The surface this nanobody covers on its target, a GP-PDE domain-containing protein from Helicobacter, is a helical patch of hydrophobic and charged side chains bordered by loops. No binder here was made or assayed, so every structure and binding effect is a prediction.

Target sequence: MLILGHPLIPSPRFIFIKNTDDIHSSTNNDIVYFEAHPKNLELAKYCFENSVNFSVVFLLHKTETDIFFLFNAFKPHYYIFKDIKQAITAQSHATNYLLDSKILFSMDLNDTELWEICAKNQIDGVISKDLILLK

Starting nanobody: QVQLQESGGGLVQAGGSLRLSCAASGSSLSDYAVGWYRQAPGKQRELVAVIVDEFTNYADSVKGRFTISRDNAKNTVYLQMDSLRPEDTAVYYCNADDLYDDGDDYWGQGTQVTVSS

Backbone model:
């Protein structure tokens, strides 16, 4: 299981962006991220076409199979979920729809109960909620 | 509010083609993510194809055989289904999802596609 944002484990820098202008502050070792929402499909296409590593974050209010499917065309590095049930569902779908992308659950890394749930459900990884500023 | 009506289903021999239509009334489909789903008897409903604006994607099982498209003037989304196989037999549903306004999604009543060997 991947662990991102642990103080003793090296991780890439995650940079929130709203548009392509924000990418200029990123480097090759950075991962830019934004909400998994149709308004950001052009941004995802830009990242894919320009070999910019990006991830998409599913917020608590909505997760749709069609959104997941649309972003997969642009091969995000990570799909990041803030809800454990949605992360578990997405991990199940990743097997059925193929994905090279990894499923991450955004959590407090000190939460031992959530660690056990993620491990039991074979979630690809966890990421510190402090690295992902979208709420 | 949008109302959806599917049409174009039927019985076809393996290797044949069908074109499904999803005609909308009440609102423009250009404001929605539109998907085609299918459900075979005893199976879970699955996403087949999706379109929003110029973006499309497909389930691996239909890539290269099915094409989703939209005609904004007719407020209609199509699914062109080529090289049909018996395993494509299902009820096909159109879905319109208003993701821009956090609104509800809308479903048609479905159209049966049966592919004989």
């Amino acid at each position: 299981m991947l662990i991102l944002g642990h103080p003793l484990i090296p991780s890439p820098r995650f940079i929130f962006i709203k548009n392509t202008d924000d990418i200029h502050s990123s480097t090759n070792n950075d991962i830019v991220y934004f909400e998994a929402h149709p308004k950001n499909l052009e941004l995802a296409k830009y990242c894919f076409e320009n070999s910019v590593n990006f991830s998409v974050v599913f917020l608590l209010h909505k997760t749709e199979t069609d959104i997941f499917f649309l972003f997969n065309a642009f091969k995000p590095h990570y799909y990041i979920f803030k809800d454990i049930k949605q992360a578990i569902t997405a991990q199940s779908h990743a097997t059925n729809y193929l994905l090279d992308s990894k499923i991450l659950f955004s959590m407090d890394l000190n939460d031992t109960e959530l660690w056990e749930i993620c491990a039991k459900n074979q979630i690809d990884g966890v990421i510190s909620k402090d690295l992902i500023l979208l709420k | 509010q949008v109302q959806l009506q599917e049409s174009g289903g039927g019985l076809v021999q393996a290797g044949g083609s069908l074109r499904l239509s999803c005609a909308a009334s009440g609102s423009s489909l250009s404001d929605y993510a539109v998907g085609w789903y299918r459900q075979a008897p005893g199976k879970q409903r699955e996403l087949v194809a999706v379109i929003v604006d110029e973006f499309t994607n497909y389930a691996d099982s239909v890539k290269g055989r099915f094409t989703i498209s939209r005609d904004n003037a007719k407020n209609t989304v199509y699914l062109q289904m080529d090289s049909l196989r018996p395993e494509d037999t299902a009820v096909y549903y159109c879905n319109a999802d208003d993701l821009y306004d956090d609104g509800d999604d809308y479903w048609g009543q479905g159209t049966q596609v049966t592919v004989s060997s």

Numbering runs sequentially along each chain rather than by an antibody scheme, and swaps always name binder residues. The binder's CDR2 lies over the target's L41, F69, L70 and F74, while CDR3 reaches toward the target's H37, P38, H61 and E64.

The first variant is F55→Q + A59→W, both in CDR2. F55 rests against the target's L41, E42, K45 and F74, and A59 grazes target F69. Against the starting design, the pair is predicted to leave a far poorer binder. No reliable pose emerges. Losing a well-seated aromatic ring is a plausible cause, though tryptophan may also be too bulky.

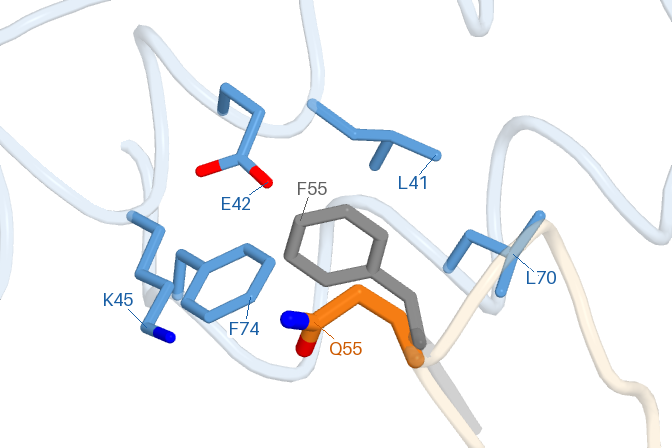
F55→Q laid onto the earlier pose near target L41, E42, K45 and F74, with the old side chain gray, the new one orange and target residues blue. In every panel, a dashed line is a polar contact in that particular model; the description keeps to bonds found in a majority of the models.

A59→F + L99→I changes the same alanine and a CDR3 leucine that contacts the target's P38, E64 and I67. In the model, this renders the binder more potent, and both swaps are kept. F59 reaches target Y97, I99 retains P38 and I67 but leaves E64, and the binder's N57 gains target A73. The added aromatic contact may explain the gain, although neither swap is tried alone.

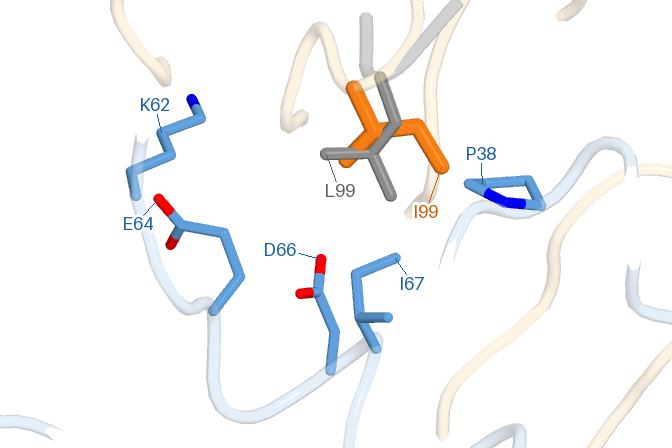
L99→I beside target P38, E64 and I67.

In A33→K + Y58→F + F59→Y, the CDR1 alanine brushes target D66, Y58 has no steady partner, and F59 leans on target Y97. Introducing these swaps is expected to lower binding sharply. The complex has no dependable pose. Lysine could in principle pair with D66, but may be hard to accommodate so near the target's hydrophobic I67 and L70.

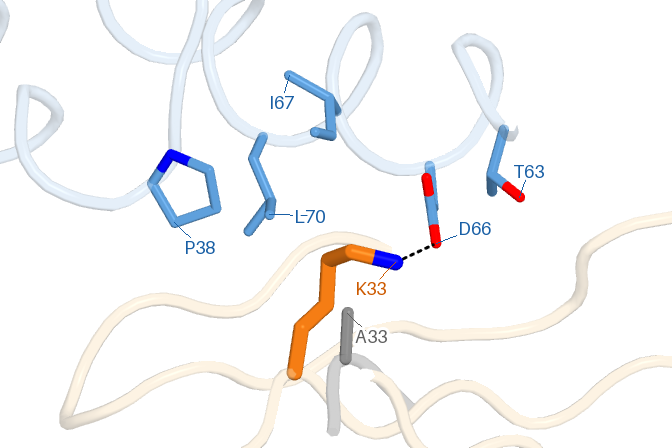
A33→K near target D66, I67 and L70.

F55→Y + D98→K + Y100→F alters the ring on the target's L41, E42 and F74, an aspartate skimming target K62, and a tyrosine against target H37 and P38. The binder bearing them is predicted to fall far behind the best design so far. Its placement is uncertain. A lysine might repel K62, or the new hydroxyl at 55 might suit its hydrophobic neighbours poorly.

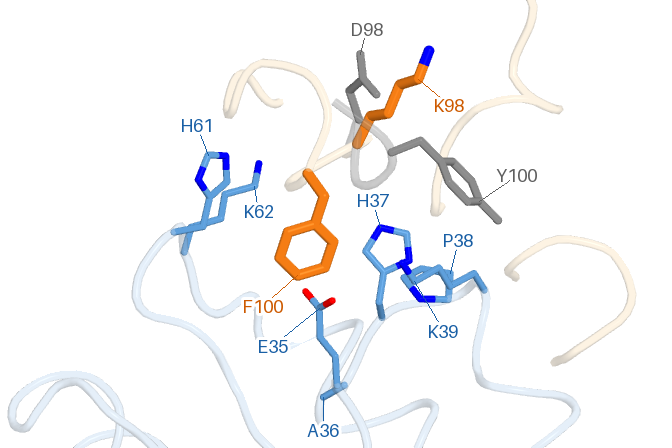
Y100→F and D98→K laid onto the earlier pose near target H37, P38 and K62.

V50→L + Y58→F + G103→N replaces a CDR2 valine seated on target D66 and L70, the unengaged Y58, and a CDR3 glycine whose backbone hydrogen-bonds to target K62. With these swaps, the modelled binder appears to bind much less tightly. No convincing pose remains. Leucine may crowd the valine's site, though the other swaps could contribute.

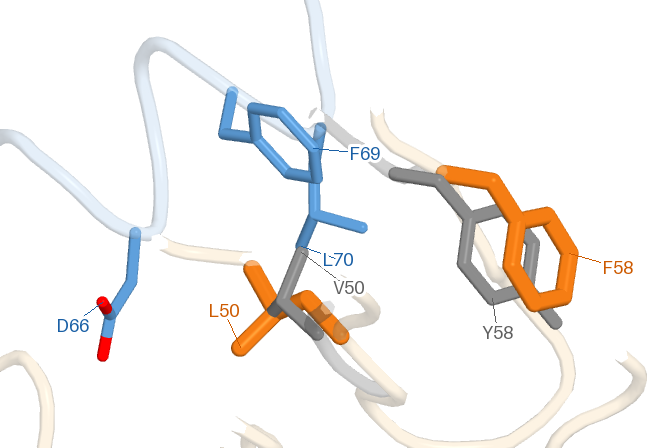
V50→L and Y58→F with target D66, F69 and L70.

A33→N + D102→W + G103→Q changes the alanine near target D66, an aspartate resting on target H61, and the glycine bonded to target K62. This variant is computed to bind far more weakly than the best design so far. It has no trustworthy pose from which to read a cause. Two large neighbouring side chains could distort CDR3, and asparagine may be too polar for position 33.

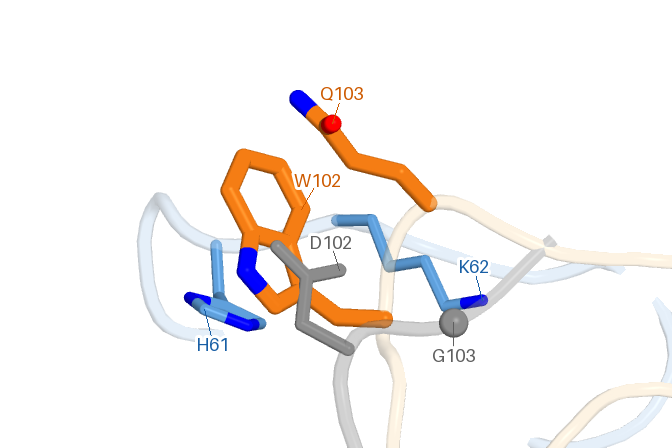
D102→W and G103→Q laid onto the earlier pose beside target H61 and K62.

F59→Y + Y100→F adds a hydroxyl to the ring on target Y97 and removes one from the ring on target H37 and P38. The pair is predicted to leave binding about unchanged and is not kept. Y59 still meets Y97, F100 holds P38 but loses H37, and the binder's framework L47 gains a backbone hydrogen bond to Y97. Either ring seems acceptable at both sites, which points to other swaps in the earlier setbacks involving these two.

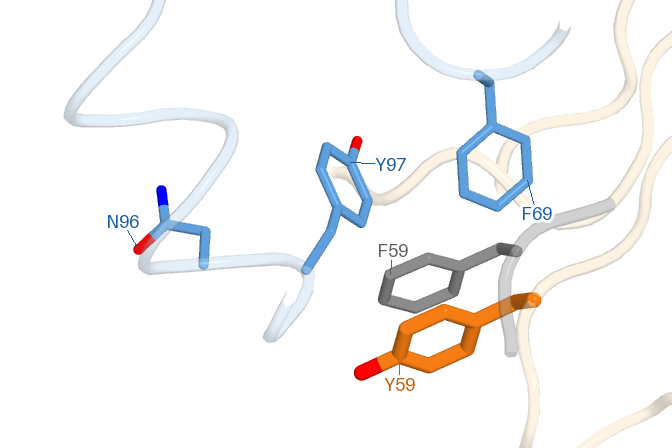
F59→Y near target F69, N96 and Y97.

N57→T + D97→Y removes two polar contacts. In CDR2, N57 hydrogen-bonds to the backbone of target F69 and touches target A73. In CDR3, D97 forms a salt bridge with target K62 while lying near the target's acidic E64 and D66. The swaps render the binder much less potent in the prediction. No pose is well supported. Any relief of charge repulsion is presumably outweighed by lost bonds or poor fit.

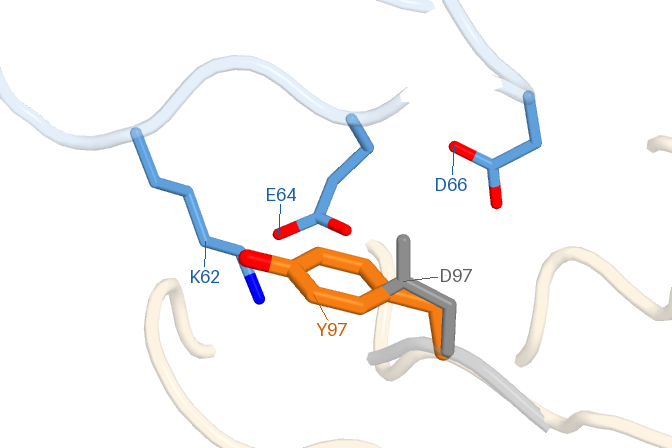
D97→Y laid onto the earlier pose among target K62, E64 and D66.

N57→S + D105→S shortens that asparagine and replaces a CDR3 aspartate with no steady target contact. Introducing the pair is expected to lower binding greatly. S57 keeps the hydrogen bond and touches target F69 and L70, but loses A73. The binder's D97 also leaves target D66, and its G103 loses the bond to target K62. The hydrogen bond at 57 thus seems insufficient to preserve the wider fit.

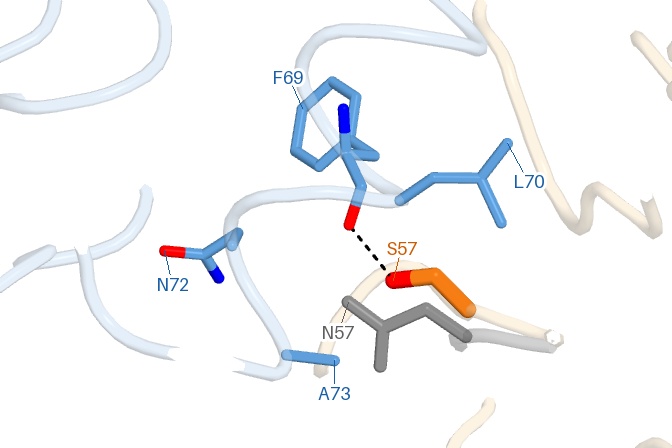
N57→S beside target F69, L70 and A73.

V50→R + N57→L + I99→F changes the valine on target D66 and L70, the asparagine bonded to target F69, and the isoleucine on target P38 and I67. The binder bearing them is predicted to underperform the best design so far by a wide margin. The model cannot place it reliably. Arginine and phenylalanine may overfill their sites, and leucine has no side-chain hydrogen-bond donor.

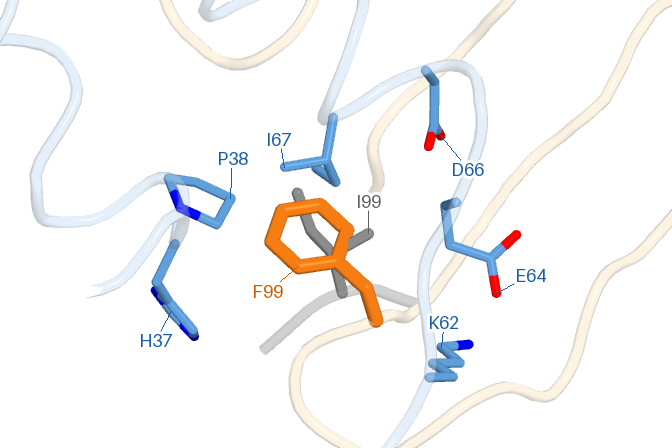
I99→F laid onto the earlier pose near target H37, P38 and I67.

D98→L + G103→S acts on two CDR3 residues at target K62, the aspartate grazing it and the glycine bonding to it through the backbone. With these swaps, the binder appears in the model to bind more tightly, and becomes the best design so far. The backbones of the binder's L98, D101 and S103 all hydrogen-bond to K62. Binder V52 gains target P38 and D102 gains target L60, while I99 loses target I67. The loop probably settles more favorably around the lysine.

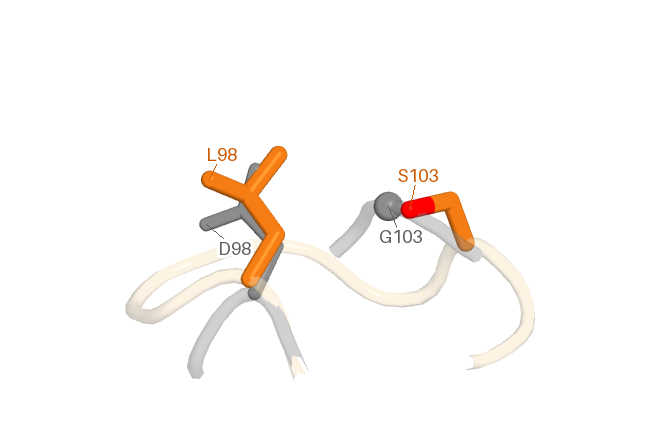
G103→S and D98→L, with the old binder laid onto the new pose and no target residue close enough to be drawn.

A33→I + V52→L + L98→D enlarges the alanine skimming target D66 and I67 and the CDR2 valine on target P38 and L70, and reverts the leucine bonded to target K62. This variant is predicted to bind more tightly than the best design so far, and all three swaps are kept. I33 nestles against the target's D66, I67 and L70, L52 retains the valine's partners, and binder F55 regains target K45. Fuller hydrophobic packing likely outweighs the loss of the K62 bonds from binder positions 98 and 101 and of D102's hold on target L60 and H61.

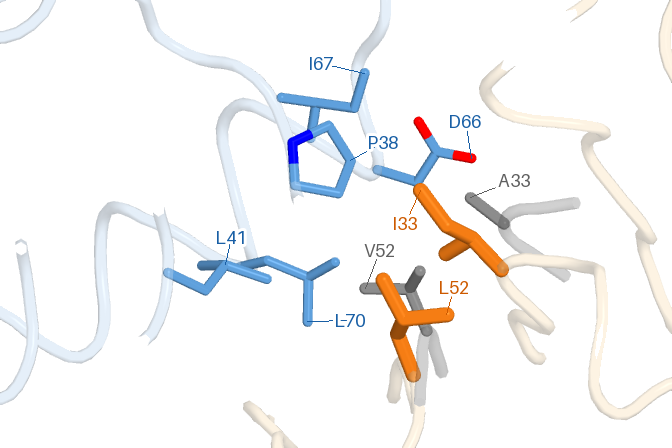
V52→L and A33→I against target P38, D66, I67 and L70.

In N57→S + Y58→Q + D102→N, the asparagine bonds to target F69 and packs against it and A73, Y58 brushes F69, and D102 grazes target H61 and K62. The swaps are predicted to leave a far poorer binder. S57 keeps only the hydrogen bond, Q58 has no steady contact, and N102 just reaches K62. Both serine variants lose A73, suggesting that asparagine's extra length matters, though neither isolates it.

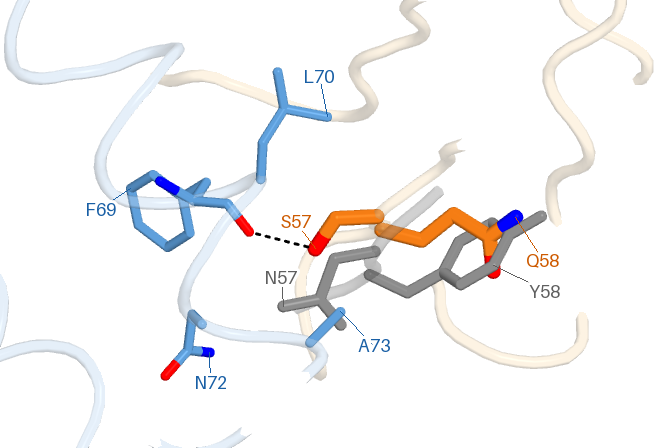
N57→S and Y58→Q near target F69, L70 and A73.

L52→V + N95→D shrinks the leucine on target P38 and L70 and charges a CDR3 asparagine that skims target D66. The pair renders the binder less potent in the model. V52 keeps only L70, although binder I33 picks up P38, and D95 sits close to the like charge of D66. Both thinner packing and repulsion could contribute.

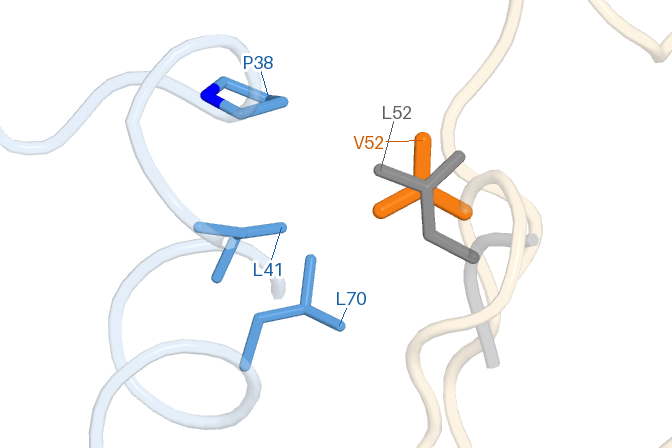
L52→V near target P38, L41 and L70.

N57→I + D102→H replaces the asparagine on target F69 and A73 and the aspartate at the edge of target H61 and K62. Introducing them is expected to lower binding steeply. No credible pose is found. Isoleucine's side chain cannot bond to the F69 backbone, but histidine's share in the loss is unknown.

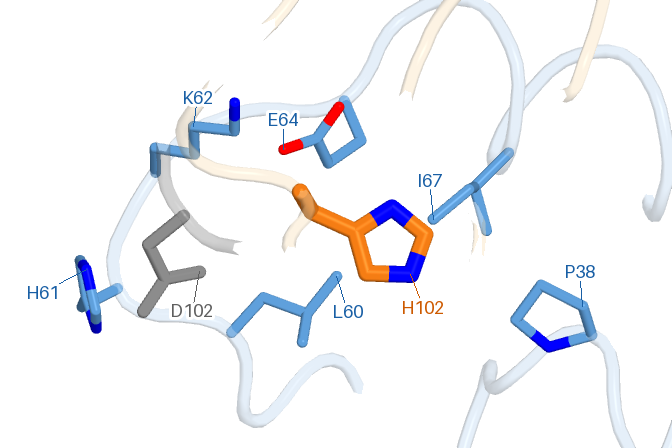
D102→H laid onto the earlier pose near target L60, H61 and K62.

I33→H + N95→K changes the isoleucine on target D66, I67 and L70 and the asparagine just touching D66. The binder bearing both is predicted to trail the best design so far badly. Yet H33 hydrogen-bonds to D66 and K95 forms a salt bridge with it. H33 loses L70 and binder D97 leaves D66, so the new polar bonds may not repay the lost packing and the cost of shedding water.

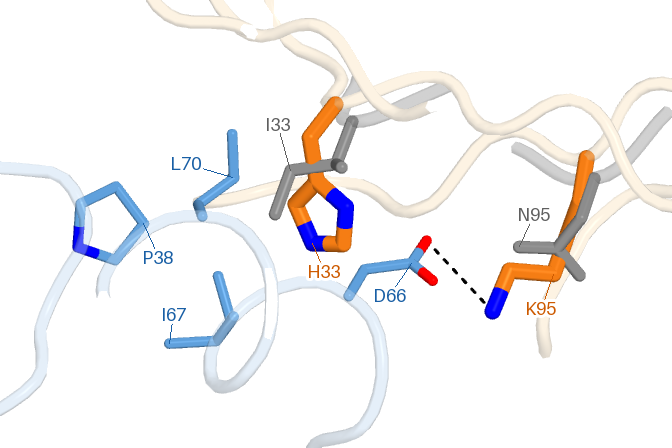
I33→H and N95→K around target D66, I67 and L70.

The best design overall carries A33→I + V52→L + A59→F + L99→I + G103→S. It has a confidently modelled interface and is predicted to bind far better than the starting nanobody.

Final sequence: QVQLQESGGGLVQAGGSLRLSCAASGSSLSDYIVGWYRQAPGKQRELVAVILDEFTNYFDSVKGRFTISRDNAKNTVYLQMDSLRPEDTAVYYCNADDIYDDSDDYWGQGTQVTVSS

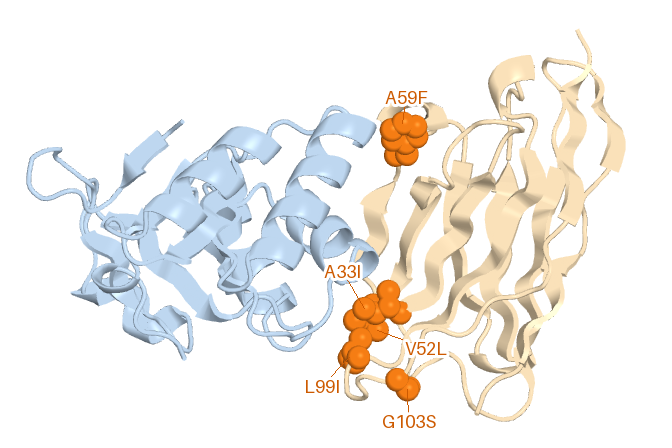
The whole final complex, with the target pale blue, the binder pale orange and side chains that differ from the start as orange spheres.

The predictions favor a binder that fills this target's hydrophobic patch with closely sized side chains, although swaps made in groups leave individual roles inferred. On the binder, I33, V50 and L52 converge on target L70, L52 and I99 cover target P38, and framework L47 meets target T65 and F69. Phenylalanine suits binder position 55, against target L41 and F74, while phenylalanine or tyrosine at 59 reaches target Y97. Binder N57 supplies both a hydrogen bond to the F69 backbone and contact with target A73, and every variant replacing it fares much worse. At binder position 103, a small serine or glycine accompanies the backbone bond to target K62.

The predictions disfavor polar or charged side chains at binder position 33, larger ones at 50, bulky ones at 103, and either charge at 95 in the combinations tried. A new salt bridge to target D66 appears to be no substitute for snug hydrophobic packing beside it.